Nanobody design against an acylneuraminate cytidylyltransferase family protein

The target is an acylneuraminate cytidylyltransferase family protein from Bacteroidota.

Target sequence: MKILAVIPARGGSKGIPRKNIKMLGSKPLIAYSIDVALESQLFDDIIVSTEDDEIAAVASEYGAKVPFLRRKELANDTAPTIDVLVDLLQNEMIARESYDAICLLQCTTPFRDLKEVSKAVEQFKNSNADSLVSVRKVPDHFNPHWTFERNIQGNLKIATGDKHLITRRQELPEAFYRDGSVYLTKVSVILEQKSLFGQSIAYVENKFELEVNLDTMKDWKVAENMLVQ

Starting nanobody, numbered sequentially along the chain: QVQLAESGGGLVQPGGSLRLSCSASGGSGEIRIMGWYRQAPGKQRELVASIILGRGGRTNYADSVKGRFTISRDNVEKRVYLEMNNLKPEDTAVYYCNAAAGYKNYWGQGTQVTVSS

Co-folded model of the target and the binder:
Amino acid sequence: MKILAVIPARGGSKGIPRKNIKMLGSKPLIAYSIDVALESQLFDDIIVSTEDDEIAAVASEYGAKVPFLRRKELANDTAPTIDVLVDLLQNEMIARESYDAICLLQCTTPFRDLKEVSKAVEQFKNSNADSLVSVRKVPDHFNPHWTFERNIQGNLKIATGDKHLITRRQELPEAFYRDGSVYLTKVSVILEQKSLFGQSIAYVENKFELEVNLDTMKDWKVAENMLVQ
Amino acid sequence: QVQLAESGGGLVQPGGSLRLSCSASGGSGEIRIMGWYRQAPGKQRELVASIILGRGGRTNYADSVKGRFTISRDNVEKRVYLEMNNLKPEDTAVYYCNAAAGYKNYWGQGTQVTVSS
Repeated sequence: MKILAVIPARGGSKGIPRKNIKMLGSKPLIAYSIDVALESQLFDDIIVSTEDDEIAAVASEYGAKVPFLRRKELANDTAPTIDVLVDLLQNEMIARESYDAICLLQCTTPFRDLKEVSKAVEQFKNSNADSLVSVRKVPDHFNPHWTFERNIQGNLKIATGDKHLITRRQELPEAFYRDGSVYLTKVSVILEQKSLFGQSIAYVENKFELEVNLDTMKDWKVAENMLVQ
Repeated sequence: QVQLAESGGGLVQPGGSLRLSCSASGGSGEIRIMGWYRQAPGKQRELVASIILGRGGRTNYADSVKGRFTISRDNVEKRVYLEMNNLKPEDTAVYYCNAAAGYKNYWGQGTQVTVSS
């Protein structure tokens, strides 16, 4: 299976200015995703998708490839990730390589355990699913069967649409949330279904204790404190 | 088991110069970045400079030291140097060698740099 690692990194970020090349400890944020991809030795190539010349230069210096820049209309606040991936895969330089799958490694999830990334890739290959996502368990009191949504009358309804709550904890189905660490998707699913997930979604439960998702400067300070400890 | 050994600290007058040295040994196959942090009394440890080991050698500097400090490396060994010129009293701190391997950080024992008349 020929897998391309893709690291999306646009230049415009509002919560944290220039987030993707802002220094987190001794290296820029983007380098964390580049380093795990290189060290894993699981990917046939590692590409940063960016419209920004400075980000492209940094990415290249840290060992990723930037064979072409992302189109600027795909680098705004509203451009969906799937459109970025479709455009990347339709580029002639990428299409001729005949990759089987994409591994999406977002910059905002910098702390990845190498063993967990390896397990995700192995599980994806063995499952023959359309995609795989890394996940973490939803705590019981946040389980969808124990949450409510507001209805149009301004009152609450059970989030799952059931008429009755599940009353016993042991009867709750396990629920999971994607943690942003790893997405693996077949190229055919991306191009034909315009989907990061497809119909069958395999998973790996991420057991790594360092969980951050960098959206705010508060998140950034938490991540910095983890590095100096 | 990465081990870091620093040397080169000391007392220097304002405007003076020092050179710090650090070498890494052990588990070294995964180390791609080395550098220096410093910690003044009552403050958080902060990045001073970093450099990629291997080809290219991109460097990064804290704004407070740009143009005065130079980080360099020995490509054959995992060793880095920090040339500190035009030293100021605010550069007084314990300087720690750092090595980064993915998300992991390794630290030296620290070496004191004191800039005082």

Every structure and effect described here comes from computational prediction rather than measurement.

Step 1. The starting nanobody is our first template, and the change is R to L at position 58, in CDR2. The arginine lies against target E61 and Y62 and forms a salt bridge with E61. This is predicted to be harmful. Leucine still touches Y62 but loses E61, so the missing charge pair is a likely cost.

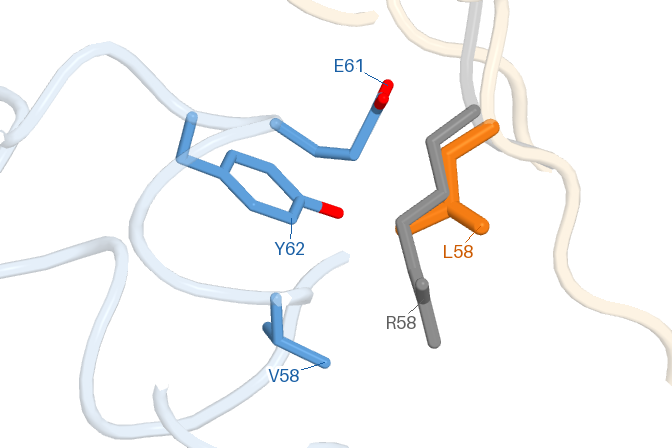
R to L at binder position 58 near target V58, E61 and Y62, with the old side chain gray, the new one orange and target residues blue. The close-ups each come from a single predicted structure, whose polar contacts are dashed; the discussion ignores those that don't recur across predictions.

Step 2. Next comes R to Y at position 58, again replacing the partner of target E61 and Y62. The prediction is that this is very harmful, and no reliable complex emerges. An aromatic ring apparently cannot substitute for a flexible, positively charged side chain here.

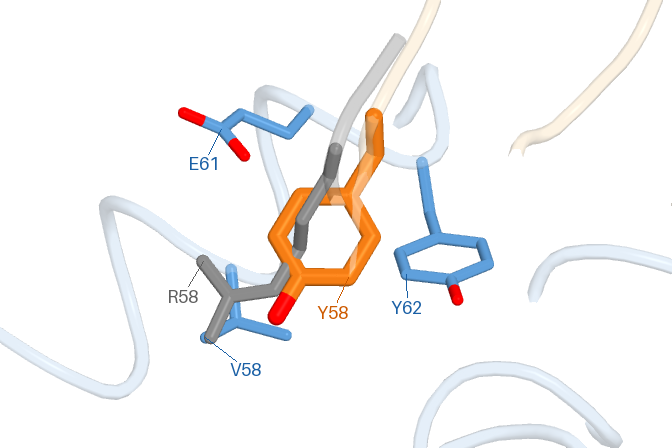
R to Y at binder position 58, with target V58, E61 and Y62.

Step 3. The same arginine, with its bridge to target E61, undergoes R to T at position 58. This too is predicted to be very harmful, leaving the binding mode uncertain. Threonine is short and neutral, and probably supplies neither the reach nor the charge. The template keeps R58.

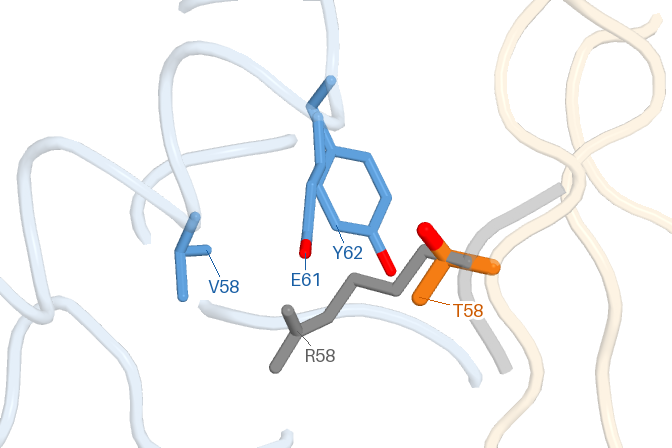
R to T at binder position 58, with target V58, E61 and Y62.

Step 4. In CDR3, the change is Y to M at position 103. The tyrosine nestles against target F111, R112, F208 and L210. Methionine is predicted to be very harmful, with no dependable placement of the nanobody. This largely hydrophobic patch may need a broad, rigid ring more than a flexible chain.

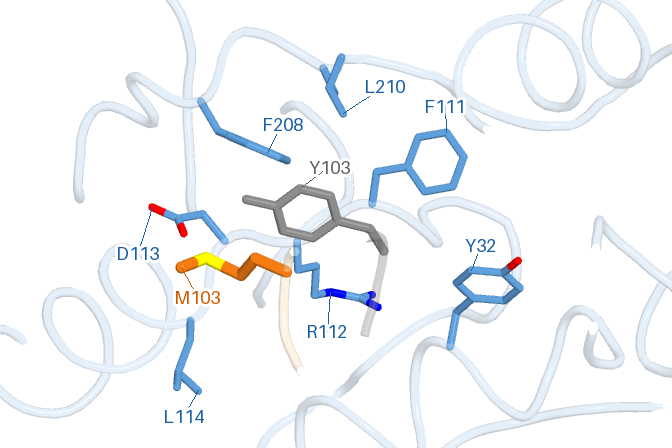
Y to M at binder position 103, overlaid on the template's pose, with target F111, R112, F208 and L210.

Step 5. Back in CDR2, I to L at position 52 alters a residue resting on target Y62. The change is predicted to be helpful and enters the template. Leucine also rests on Y62, while binder I33 loses its contact with that ring. Moving the branch point may improve the fit, though the contacts alone do not explain the gain.

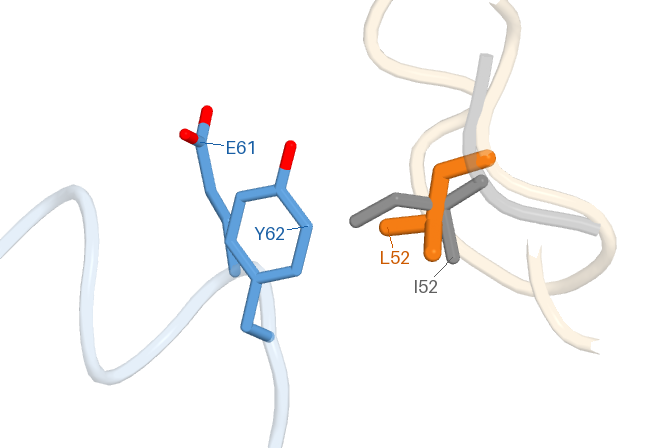
I to L at binder position 52, with target E61 and Y62.

Step 6. Three changes come together: R to Y at position 58, N to Y at position 98 and Y to W at position 103. Binder R58 pairs with target E61, N98 grazes target S26, and Y103 covers the patch around target F111. The combination is predicted to be very harmful and gives no trustworthy structure. Tyrosine at 58 was already damaging alone, so the other two changes cannot be judged.

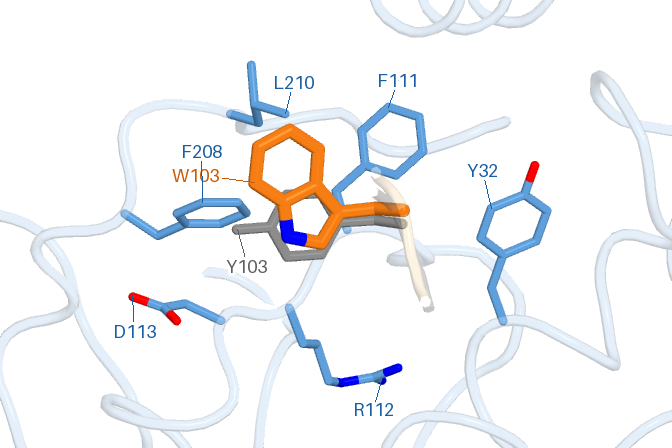
Y to W at binder position 103, with target Y32, F111, R112, F208 and L210.

Step 7. L to W at position 52 puts a large ring in place of the leucine on target Y62. A very harmful effect is predicted, and the model cannot settle on a complex. Tryptophan is plausibly too bulky for a space that accepts isoleucine and leucine.

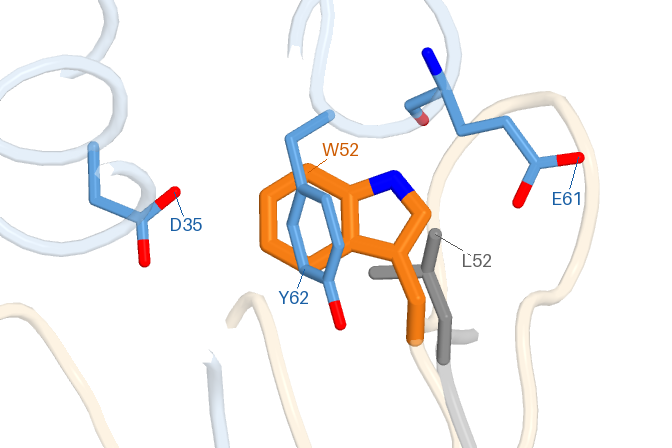
L to W at binder position 52, with target D35, E61 and Y62.

Step 8. The change is A to R at position 101, where the CDR3 alanine makes no consistent contact with the target. It is predicted to be helpful, and the template takes it on. Arginine reaches target E39, lying against it and forming a salt bridge. The likely benefit is a new charge pair with an acidic helix residue that alanine could not reach.

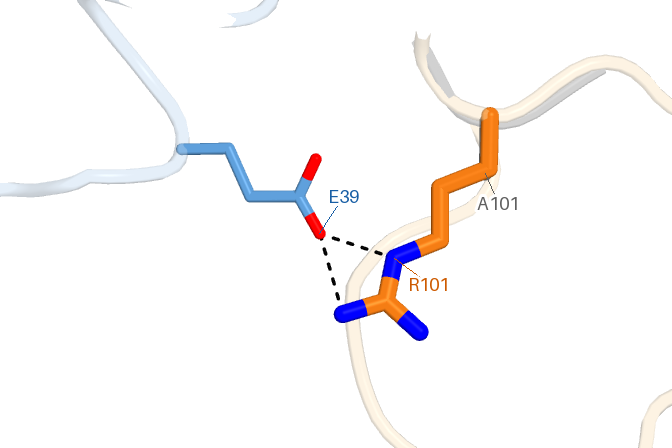
A to R at binder position 101, with target E39.

Step 9. Y to L at position 103 replaces the ring that contacts target F111, R112, F208 and L210. Leucine is predicted to be harmful. It holds on to target F111 and F208 and picks up target Y32, but loses R112 and L210. Hydrophobicity alone seems insufficient, since the smaller side chain no longer spans the same patch.

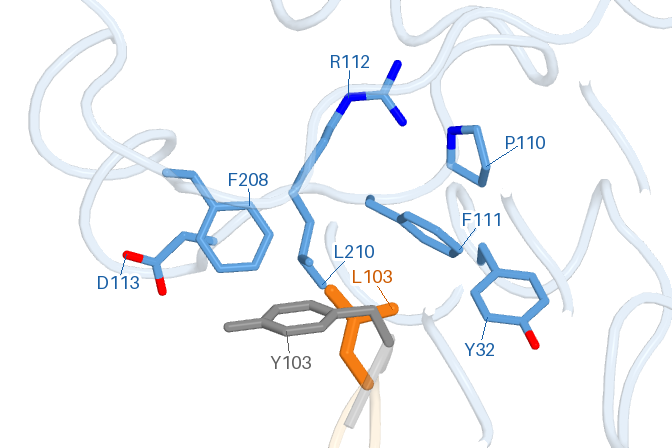
Y to L at binder position 103, with target Y32, F111, R112, F208 and L210.

Step 10. With R to Y at position 101, the residue exchanged is the arginine paired with target E39. The predicted effect is harmful. Tyrosine lies against target D35 and E39 but cannot form a salt bridge, which suggests that charge matters more here than simply filling space. R101 stays.

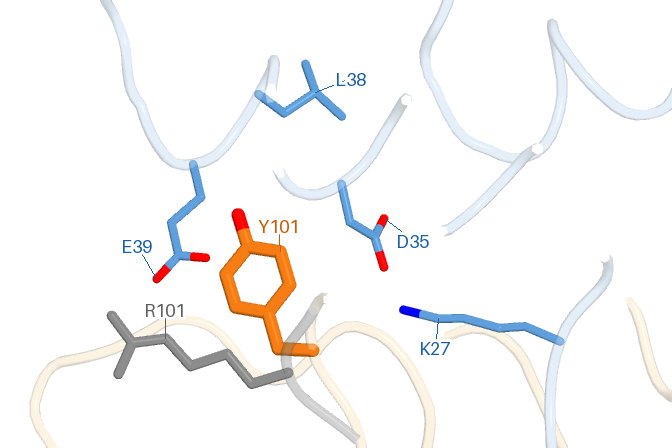
R to Y at binder position 101, with target K27, D35, L38 and E39.

Step 11. N to T at position 98 changes a CDR3 residue that only brushes target S26. It is predicted to be very harmful. Threonine brushes S26 just as lightly, but binder Y37 loses its hydrogen bond to the S26 backbone. The asparagine may help position its neighbours, although the contacts only partly account for so large an effect.

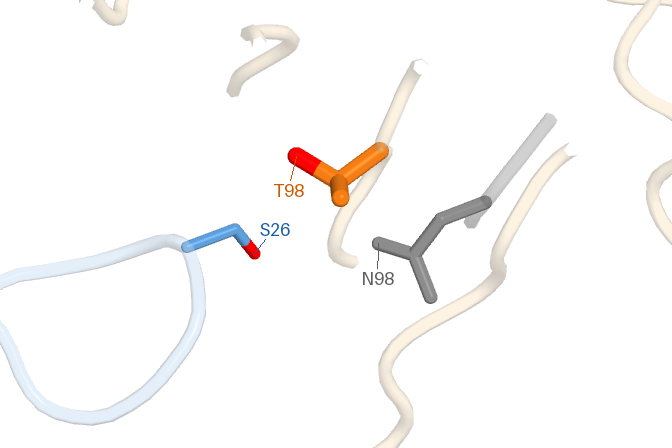
N to T at binder position 98, with target S26.

Step 12. This step combines L to P at position 52, G to S at position 57 and R to T at position 58. Binder L52 and R58 both touch target Y62, R58 bridges to target E61, and G57 has no regular partner. Together the changes are predicted to be very harmful, with no convincing docked arrangement. Threonine at 58 could be enough to explain that, given step 3. Proline may also distort CDR2, but its effect is not isolated.

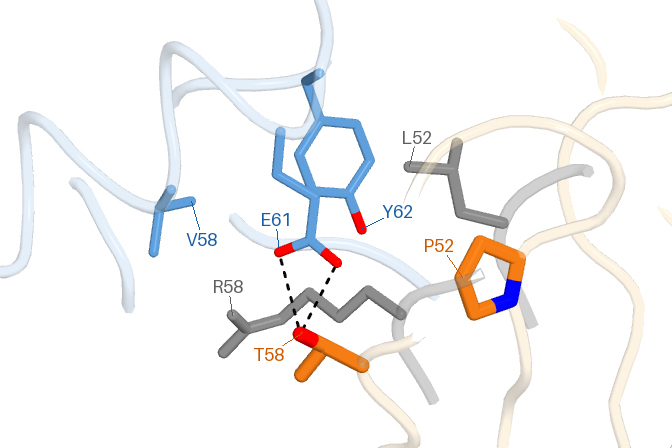
R to T at binder position 58 and L to P at position 52, with target V58, E61 and Y62.

Step 13. Y to E at position 103 swaps the ring on target F111, R112, F208 and L210 for an acid. The outcome is predicted to be very harmful, and the nanobody's placement becomes uncertain. Even with target R112 nearby, a carboxylate is probably a poor match for this mostly nonpolar surface.

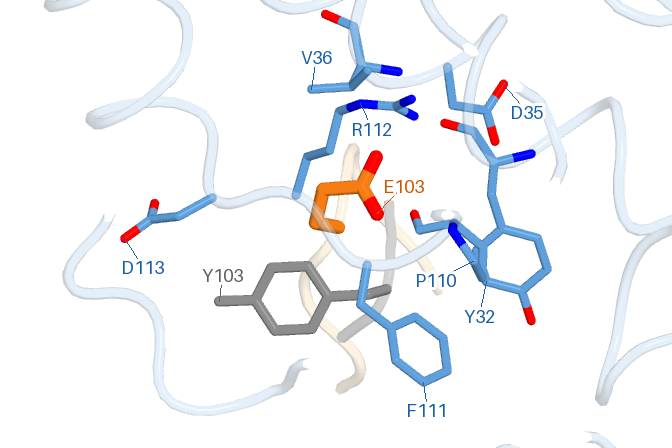
Y to E at binder position 103, with target Y32, F111 and R112.

Step 14. The changes are E to L at position 30 and I to V at position 33, both in CDR1, and G to S at position 56 in CDR2. Binder I33 lies against target K27, while E30 and G56 have no lasting contacts. The set is predicted to be helpful, and all three join the template. L30 grazes target E39, V33 touches target S26 as well as K27, and S56 meets target E61. Added packing, or removing an acid near E39, could contribute, but no single change can be credited.

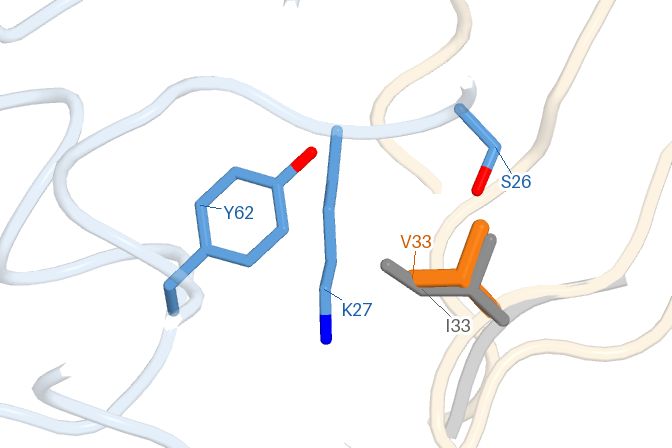
I to V at binder position 33, with target S26, K27 and Y62.

Step 15. L to R at position 52 replaces a leucine that now touches target E61 and Y62. This is predicted to be very harmful. The arginine packs against Y62, bridges to target D35 and hydrogen bonds to the Y62 backbone, but binder R32 loses those same two polar interactions. Binder N105 also loses its bond to the target L227 backbone. New contacts appear from binder R32 to target L38, S56 to the target E61 backbone and N60 to target Y62, yet apparently do not compensate. The new arginine seems to compete for partners that R32 already served.

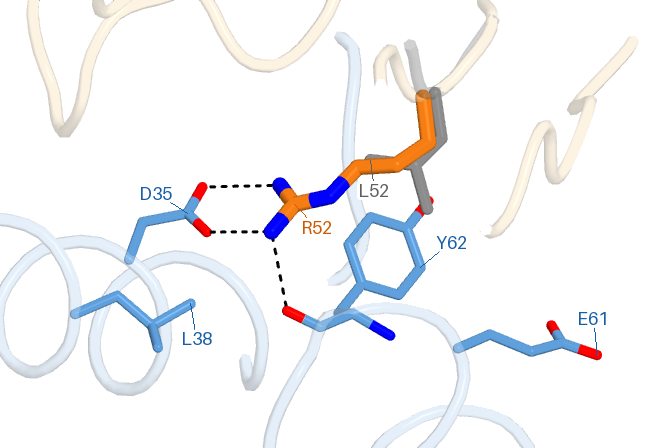
L to R at binder position 52, with target D35, L38, E61 and Y62.

Step 16. G to S at position 57 is now made alone, at a residue with no regular target contact. It is predicted to be harmless, with essentially no difference either way. Serine finds no steady partner either, which probably explains the indifference. The template retains glycine.

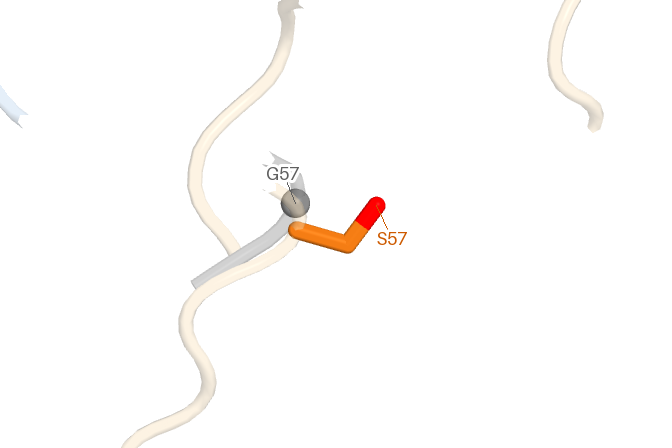
G to S at binder position 57, with no target residue near enough to be drawn.

Step 17. Y to N at position 103 puts a small amide in place of the ring on target F111, R112, F208 and L210. The change is predicted to be harmful. Like leucine, asparagine touches target Y32, F111 and F208 but misses R112 and L210, and binder R58 also loses contact with target Y62. The similar results for a polar and a nonpolar residue point to tyrosine's size and shape.

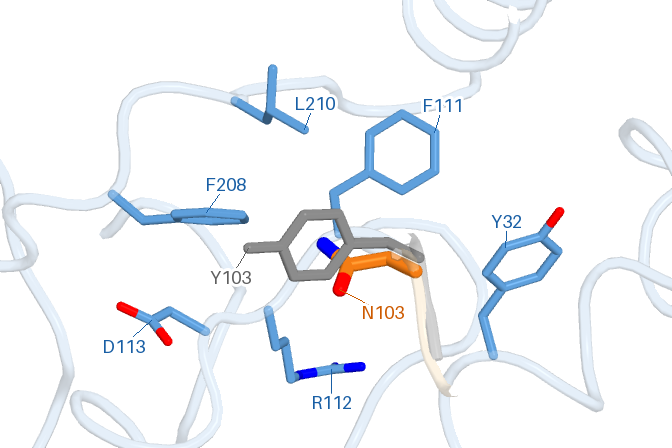
Y to N at binder position 103, with target Y32, F111, R112, F208 and L210.

The best design is the template from step 14, carrying L30, V33, L52, S56 and R101. It is predicted to be far better than the starting nanobody, and its interface is modelled with confidence.

Final nanobody: QVQLAESGGGLVQPGGSLRLSCSASGGSGLIRVMGWYRQAPGKQRELVASILLGRSGRTNYADSVKGRFTISRDNVEKRVYLEMNNLKPEDTAVYYCNAARGYKNYWGQGTQVTVSS

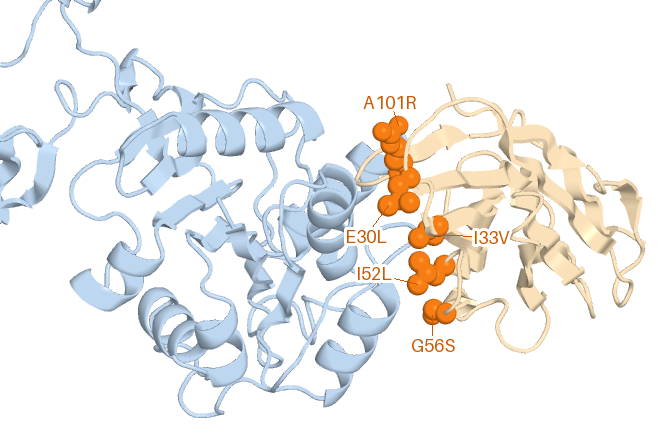
The final complex, with the target pale blue, the binder pale orange and side chains that differ from the start as orange spheres.

For this target, the predictions favor arginines that each have their own acidic partner: binder R58 with target E61, R101 with target E39, and R32 with target D35, though position 32 was never varied. They favor tyrosine at binder position 103, spanning target F111, R112, F208 and L210, and a medium aliphatic residue at 52, preferably leucine, against target Y62. Binder N98 is worth keeping despite its light contact. Around these, binder Y37 and S50 hydrogen bond to the target S26 backbone, G102 bonds to target K27, and Q44, N105 and W107 meet target N225, L227 and V228 respectively, all untested individually. The predictions argue against neutral replacements at 58 or 101, smaller or acidic side chains at 103, threonine at 98, and a bulky ring or a competing arginine at 52.